# Minibinder mutations at the interface with 5-carboxymethyl-2-hydroxymuconate Delta-isomerase

The target is 5-carboxymethyl-2-hydroxymuconate Delta-isomerase from Limnobacter.

Target sequence: MPHVTVEYSSNLSTLDVPWVLYKLNQCLVDLDIFQESDIKTRAYRADPFLIGLQDEAVEHAFFVVRVEMLSGRERAVKVQVGQALLRTLEVLRIGLPEVTTQLTVQVQEIEPEIYFKSYTTGD

Starting binder sequence: SKEERIFRNFMRQADNLIAYAEENPDMSREEFLREFRSLVDFVARKGPKAGTEALEILEKYAGI

A model of the two together, with the target as the first chain:
């Protein structure tokens, strides 16, 4: 842990997704509460997508980050994780001109006793 | 070329960071330069020529 999932509306067509994933990982490394090699990020482009009931007067987009981490950390630490990730998205300036983009971060907990991990190696 | 695409993408992301800094005066110069260095490092891993050109641009900002 942690696992990080990005989901974004397909109209955010100019995203540099590799750069965004790099910055999200750097943010989590800098918090110094995770092992670097445990931080796993992935992104999914939502196509098709719908926001509300299609208000054609304003174009809308979403960019959602969900971080899953093991339970047992203080609430303040979990809030710090969420706030740091949201700040990272703001600095990246996720969005497009004339598009109202919602940036969201959700912190979810996984119970350690039902999280299982093993390794395989190439040799 | 691949290096030209990498540098073009760098310029777009650098422009985004500059625009953020202009819109957010609370961002310190130290924070701005740290973010710019992170972008240069990322670019250099993908393309060494693009990274060298990106570093030259960073040095101009740091020299102010």
């Amino acid at each position: 842990m942690p696992h990080v999932t990005v989901e974004y509306s397909s109209n955010l067509s100019t995203l540099d997704v590799p750069w965004v994933l790099y910055k999200l990982n750097q943010c989590l490394v800098d918090l110094d509460i995770f092992q670097e090699s445990d931080i796993k990020t992935r992104a999914y482009r939502a196509d098709p997508f719908l926001i509300g009931l299609q208000d054609e007067a304003v174009e809308h987009a979403f960019f959602v980050v969900r971080v899953e981490m093991l339970s047992g950390r203080e609430r303040a630490v979990k809030v710090q994780v969420g706030q740091a990730l949201l700040r990272t998205l703001e600095v990246l300036r996720i969005g497009l001109p004339e598009v109202t983009t919602q940036l969201t971060v959700q912190v979810q907990e996984i119970e350690p006793e039902i999280y299982f991990k093993s390794y395989t190696t190439g040799d | 070329s691949k290096e030209e695409r990498i540098f073009r993408n760098f310029m777009r992301q650098a422009d985004n960071l500059i625009a953020y800094a202009e819109e957010n005066p609370d961002m310190s110069r130290e924070e701005f330069l740290r973010e710019f260095r992170s972008l240069v490092d990322f670019v250099a891993r993908k393309g060494p020529k693009a990274g060298t050109e990106a570093l030259e641009i960073l040095e101009k900002y740091a020299g102010i």

All structures and effects on binding described here are computational predictions, not measurements.

## Positions near target D16 and P18, and the binder's C terminus

Trial 1 introduces Q13N/K46R into the starting binder, and predicted affinity rises. In the binder's first helix, Q13 lies against target W19. The asparagine that replaces it keeps this contact and adds a hydrogen bond to target D16, which suggests that the shorter side chain holds its amide at a better distance from the carboxylate. In the second helix, K46 has no persistent partner on the target, and R46 only grazes target P18. The hydrogen bond is the more plausible source of the gain, but neither mutation is tested alone. Both are carried forward into the parent, the best design so far, on which the next trial is built.

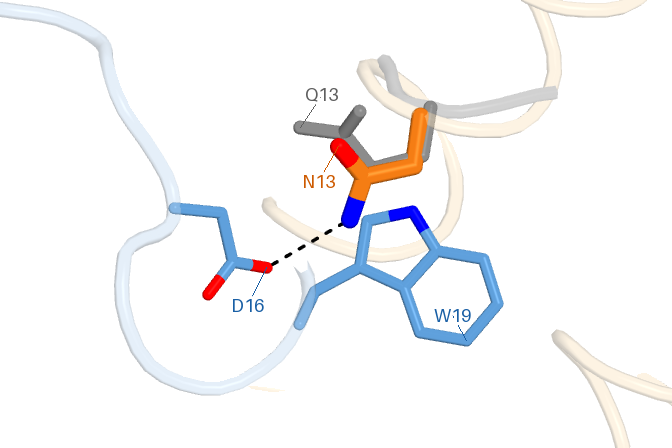
Q13N beside target D16 and W19, with the old side chain in gray, the new one in orange and target residues in blue. The close-ups each come from a single predicted structure, whose polar contacts are dashed; only those that persist from model to model count as bonds in the text.

In trial 2, A44M/R46Y leaves predicted affinity about the same. Both positions belong to the binder's second helix. Residue 44 makes no lasting contact with the target as either alanine or methionine, and tyrosine at 46 gives up the marginal contact between arginine and target P18. Larger, more hydrophobic side chains seem to offer little where they find no target surface to cover. The parent is retained.

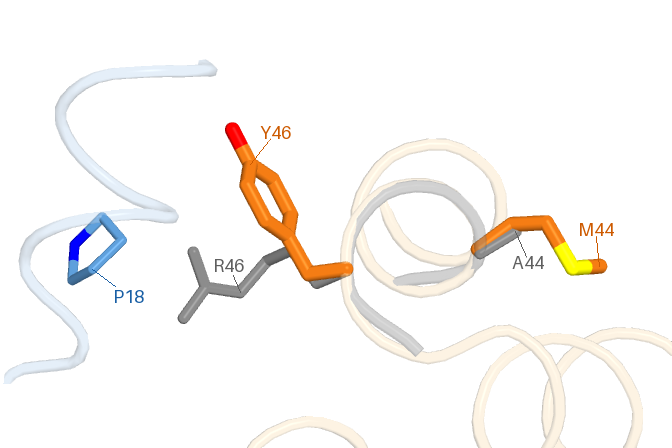
The binder mutations R46Y and A44M, shown with target P18.

Trial 3 tests I64V, with no appreciable change in predicted binding. This residue ends the binder's C-terminal loop, and neither isoleucine nor the slightly smaller valine engages the target consistently. Elsewhere, binder N9 stops resting against target D16, apparently at little cost. The mutation is not kept.

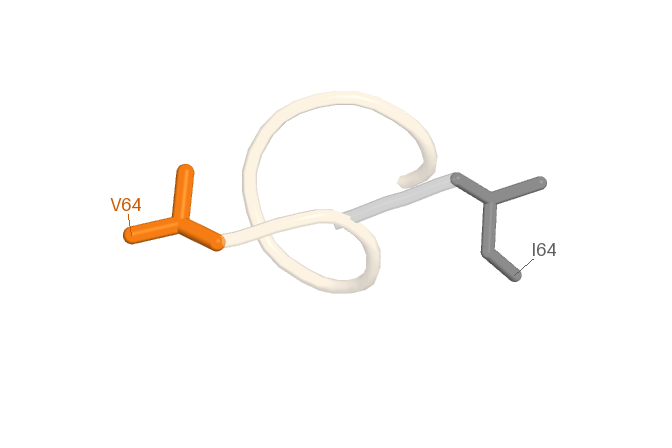
I64V, with the old binder superposed on the new pose and no target residue near enough to be drawn.

## Target R87 and R93

Trial 4 combines N9K/A19L, both in the first helix, and is expected to enhance affinity. Binder N9 lies against target D16 in the parent, whereas K9 only brushes it, forming no salt bridge despite the opposite charges. Binder residue 19 contacts target R93 before and after, but leucine offers more nonpolar surface than alanine to the aliphatic part of the arginine. Nearby, the unchanged binder N16 gains a hydrogen bond to R93. A better fit around this arginine is a reasonable explanation, although the contributions of the two mutations cannot be separated. The double mutant becomes the parent.

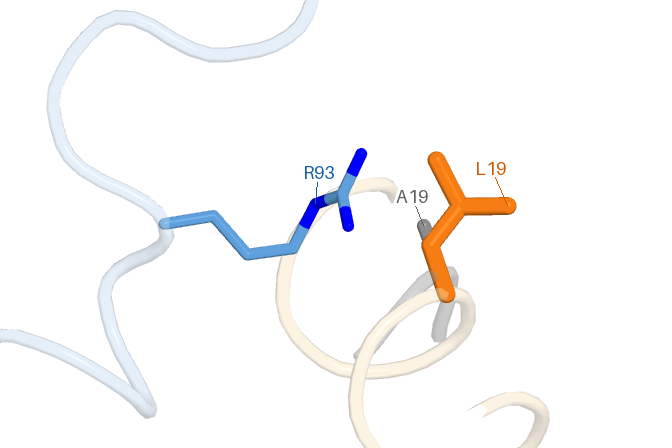
A19L in the binder, next to target R93.

A large predicted loss follows N16F/E31D in trial 5. Binder F16 still lies against target R93, but its ring cannot supply the hydrogen bond made by the asparagine. In the second helix, binder E31 forms a salt bridge with target R87, while D31 has no stable contact with the target. Aspartate keeps the charge but is one methylene shorter, so it probably falls short of the arginine. Either missing polar interaction, or both, could account for the result, and the parent stands.

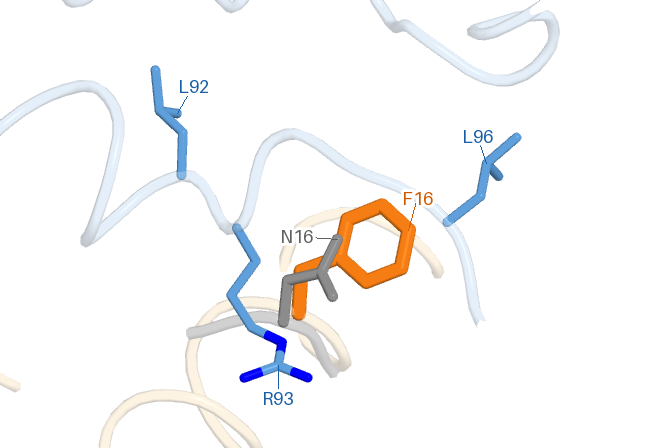
N16F with target L92, R93 and L96.

With Y20E/E31W in trial 6, predicted affinity falls sharply. In the parent, Y20 of the first helix spreads across target E90, V91 and R93 and forms a hydrogen bond with target R87. E20 keeps the V91 contact and makes a salt bridge with R93, but no longer reaches E90 or R87. Binder W31 exchanges the salt bridge to R87 for contact with V91. Elsewhere, binder N16 loses its hydrogen bond to R93, and binder R46 settles against target P18. The new contacts appear to be a poor trade for the broad tyrosine ring and the polar links to R87. Neither mutation is carried forward.

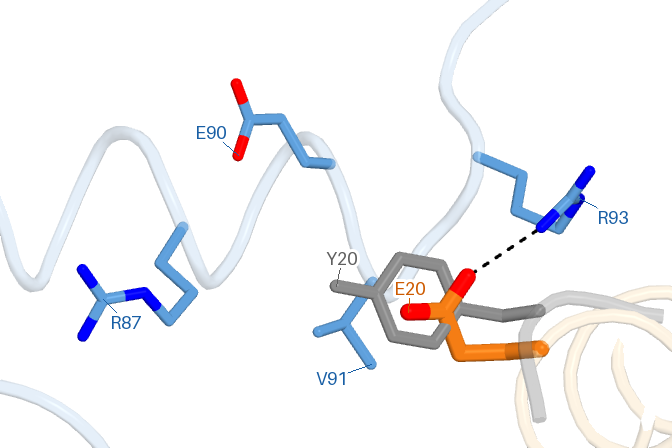
Y20E among target R87, E90, V91 and R93.

## Target W19 and the segment from E90 to R93

Trial 7 makes E23K/L39G, which is predicted to impair binding severely. The variant cannot be placed on the target with confidence, so only the parent's contacts can be interpreted. There, binder E23 in the first helix forms a salt bridge with target R93, and binder L39 in the second rests on target W19. Lysine would bring a positive charge toward the arginine. Glycine would remove the nonpolar contact with the tryptophan and could also loosen the helix. Either change might be enough to explain the loss, and the parent is unchanged.

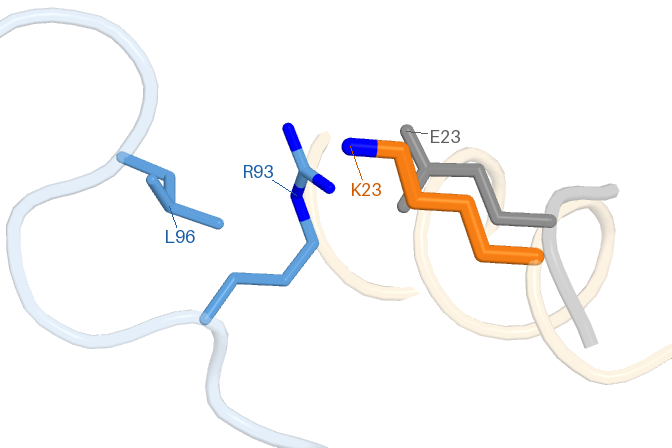
E23K with target R93 and L96, the variant superposed on the parent's pose.

N16Q/Y20H, in trial 8, is expected to reduce affinity greatly. Again no reliable arrangement of the complex emerges. Both binder residues contact target R93 in the parent, where N16 also forms a hydrogen bond with it. Glutamine preserves the amide but moves it farther from the backbone, while histidine preserves an aromatic ring but is smaller and more polar than tyrosine. Chemical resemblance may therefore be insufficient at one or both positions. The pair is discarded.

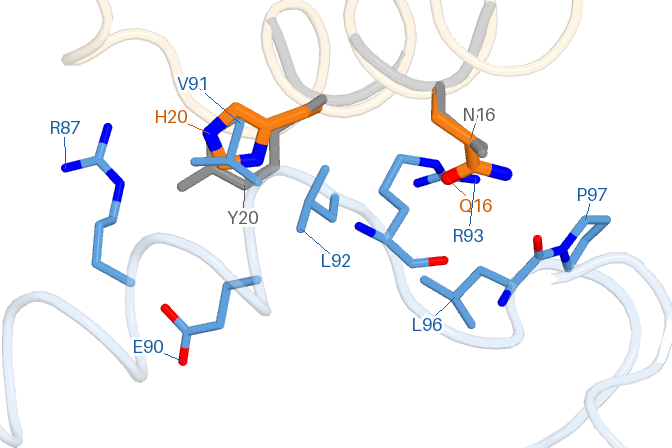
Y20H and N16Q overlaid on the parent's pose, with target R87, E90, V91, L92, R93, L96 and P97.

Trial 9 makes the single mutation Y20N, and predicted affinity falls. Binder N20 forms hydrogen bonds with target R93 and the backbone of target V91, but the ring's packing across E90, V91 and R93 is gone, as is its hydrogen bond to target R87. Neighboring interactions shift too. Binder N16 switches its hydrogen bond from R93 to the backbone of target L92, binder M27 leaves V91, and binder E31 loses its salt bridge with R87. New hydrogen bonds thus do not guarantee a better design, and the tyrosine may help to hold the surrounding contacts in register. The parent keeps Y20.

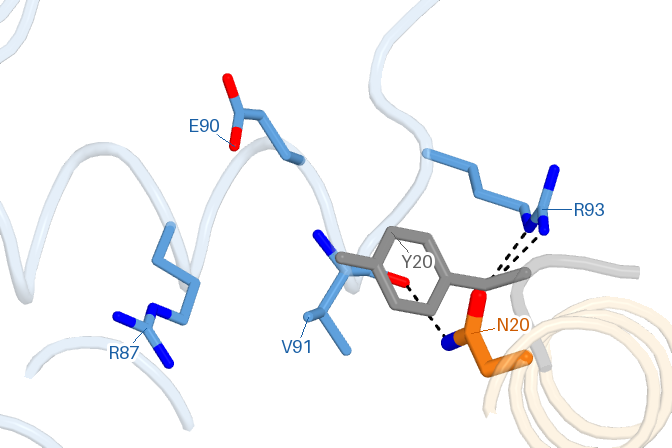
Y20N, shown with target R87, E90, V91 and R93.

Trial 10 pairs Y20D/L39F and gives a large predicted loss. The position of this variant on the target is too uncertain for new contacts to be assigned. Aspartate removes the binder's ring from target E90, V91 and R93, and could put a negative charge close to that of E90. Phenylalanine keeps binder position 39 hydrophobic, but may fit against target W19 less readily than leucine. Its own effect is unknown, since it accompanies a change at a sensitive position. Neither mutation is retained.

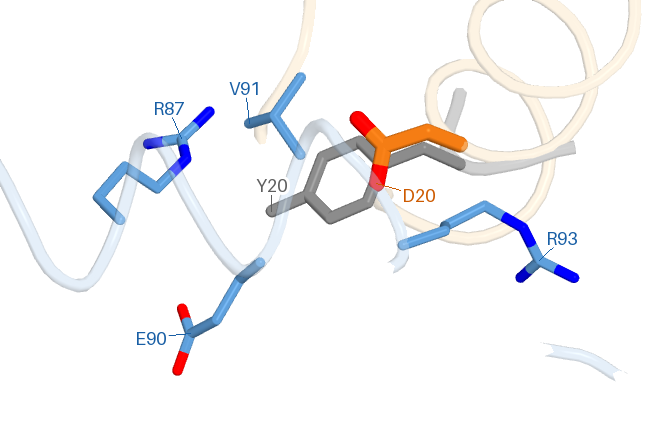
Y20D placed on the parent's pose, alongside target R87, E90, V91 and R93.

## The helical surface around target K23 and V91

In trial 11, E35W is predicted to improve binding. E35, in the binder's second helix, forms a salt bridge with target K23. Tryptophan gives up that pairing and instead lies against target W19, K23, T88, V91 and L92, spanning two helical segments of the target. This surface is largely nonpolar, and the stem of the lysine adds to it, so a broad indole ring plausibly suits it better than a carboxylate. The gain comes even though the hydrogen bonds from binder N16 to target R93 and from binder Y20 to target R87 disappear. As the only mutation in the trial, E35W can be credited with the improvement, and it joins the parent.

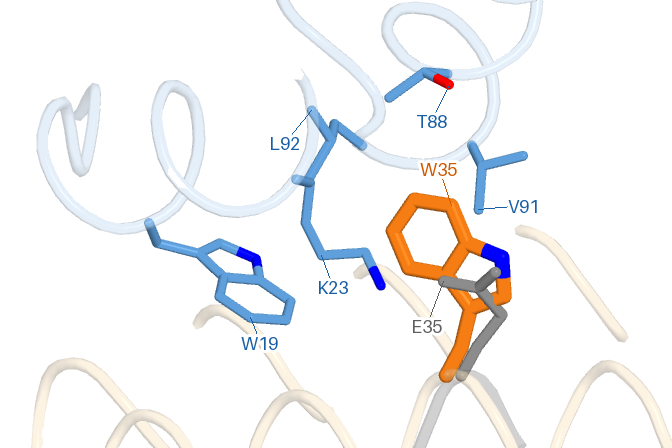
E35W with target W19, K23, T88, V91 and L92.

Predicted affinity falls steeply when trial 12 adds N16V/Y20F to this parent. No dependable model of the complex is obtained. In the parent, binder N16 contacts target R93 and binder Y20 covers target E90, V91 and R93, now without their earlier hydrogen bonds. Phenylalanine lacks only the tyrosine hydroxyl and valine is close to asparagine in size, so these contacts do not readily explain the loss. The branched valine may be unfavorable in the helix, or the hydroxyl may suit its charged surroundings. The parent is kept.

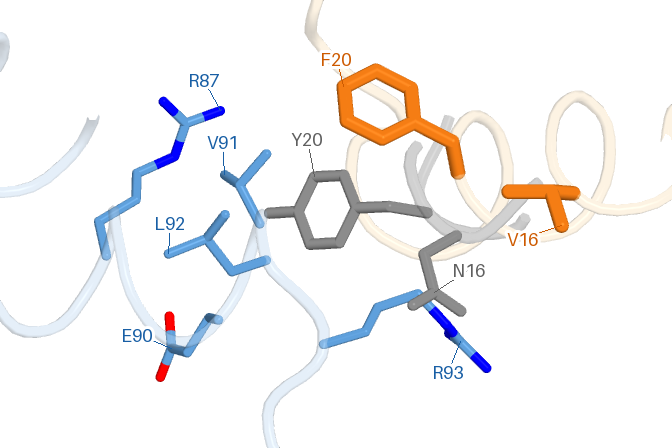
Y20F and N16V superposed on the parent's pose, with target R87, E90, V91, L92 and R93.

Y20M, alone in trial 13, is expected to reduce affinity by a wide margin. Binder M20 still reaches target V91 and R93 but loses the contact with target E90. A flexible, nonpolar chain apparently cannot stand in for the flat, rigid side chain of tyrosine. Together with Y20N, this suggests that neither hydrogen bonding nor hydrophobicity is sufficient by itself here. Y20 stays.

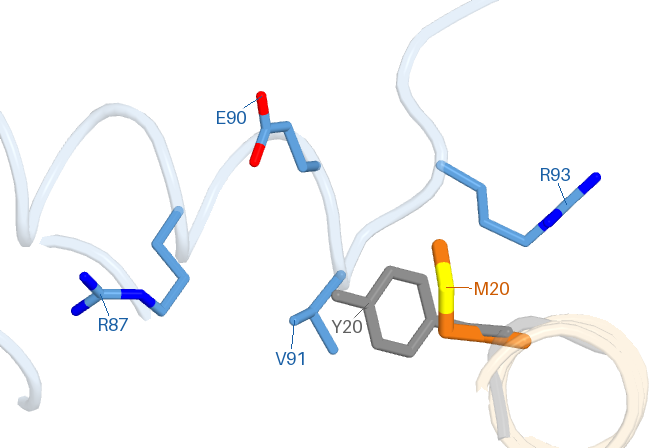
Y20M beside target R87, E90, V91 and R93.

## The binder's connecting loop and flanking helices

Trial 14 places M27W in the loop between the binder's helices, and predicted affinity is essentially unchanged. Both methionine and tryptophan rest on target V91, and the salt bridge between binder E31 and target R87 is lost in the variant. Unlike W35, this tryptophan finds no new partners for its added bulk. The result also suggests that the salt bridge is dispensable in this setting, or that the larger ring compensates for it. The mutation is not adopted.

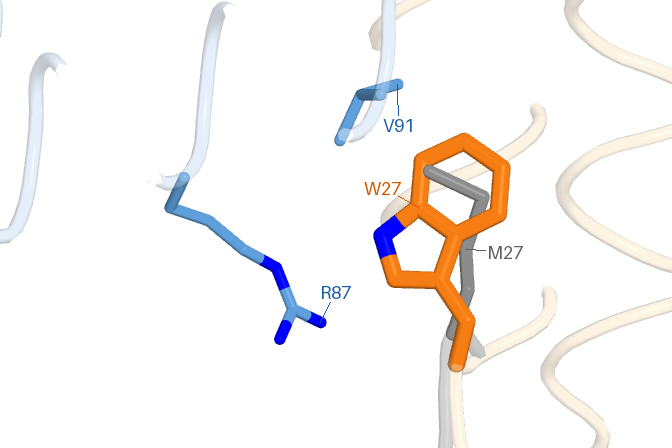
M27W with target R87 and V91.

N16H, in trial 15, is neutral for predicted binding. Histidine contacts target R93 just as the binder's asparagine does. Position 16 therefore tolerates at least one other polar side chain. Its phenylalanine, glutamine and valine variants each carry a second mutation, so their losses cannot be assigned to this position. The parent retains N16.

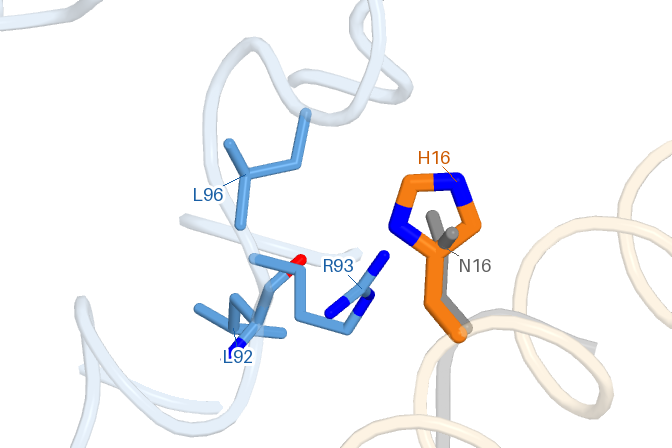
N16H near target L92, R93 and L96.

Trial 16 introduces L39P/R45F into the second helix, with a large predicted loss. The variant has no trustworthy placement on the target. In the parent, binder L39 lies against target W19, whereas binder R45 only skims target Y22. Proline lacks the backbone amide hydrogen needed within a helix and could distort the segment that also carries binder W35 and F42. It is the likelier cause, although an effect of R45F cannot be excluded. Both mutations are dropped.

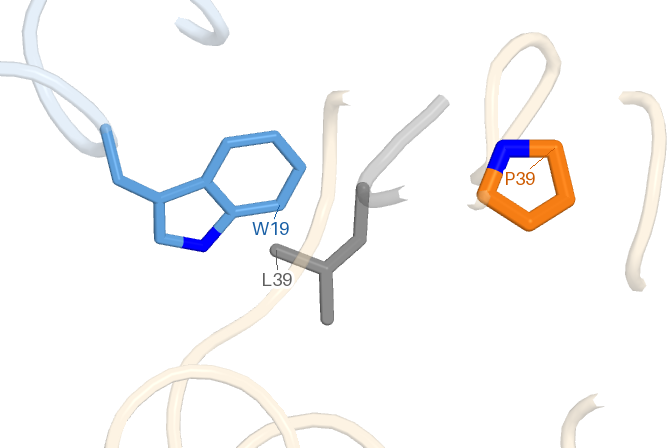
L39P overlaid on the parent's pose, with target W19.

## The complete interface

The best design overall is the one produced in trial 11. It carries N9K/Q13N/A19L/E35W/K46R, its interface is modelled with confidence, and its predicted binding is far better than that of the starting binder.

Final binder sequence: SKEERIFRKFMRNADNLILYAEENPDMSREEFLRWFRSLVDFVARRGPKAGTEALEILEKYAGI

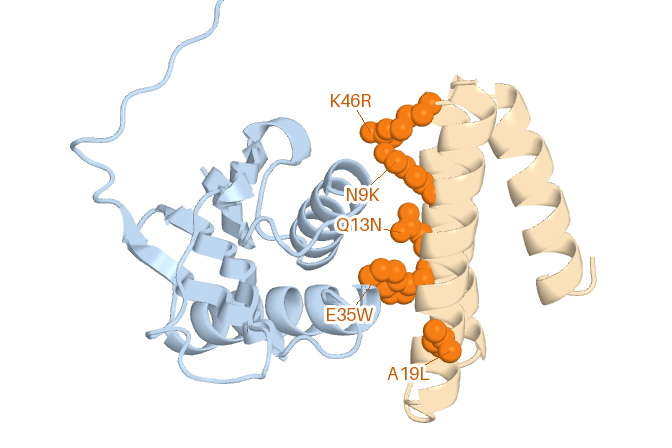
The whole final complex, with the target in pale blue, the binder in pale orange and the side chains that differ from the start as orange spheres.

The predictions favor a binder that covers the nonpolar surface around target W19 and V91 with well-placed aromatic side chains. The clearest evidence is for tryptophan at binder position 35, which spans target W19, K23, T88, V91 and L92, and tyrosine at position 20, which lies across target E90, V91 and R93. Binder L39 and F42 extend this coverage over W19, with F42 also meeting target P18 and Y22, although L39 is never mutated alone and F42 is untested.

Around this core, the favored design flanks target R93 with a polar residue at binder position 16, leucine at 19 and a salt-bridging glutamate at 23. Binder N13 forms a hydrogen bond with target D16, binder S38 forms one with target K23, and binder E31 pairs with target R87. Support for these individual choices is weaker, as it comes mostly from paired mutations or from the modelled contacts alone.

The predictions disfavor every replacement of binder Y20 tried, whether polar, acidic, aliphatic or aromatic. With less certainty, they also argue against glycine or proline at 39, a positive charge at 23, and a shortened acid at 31 combined with phenylalanine at 16. The substitutions tried at 27, 44 and 64 bring no predicted gain, which suggests that a larger side chain is most useful where it can reach additional target surface.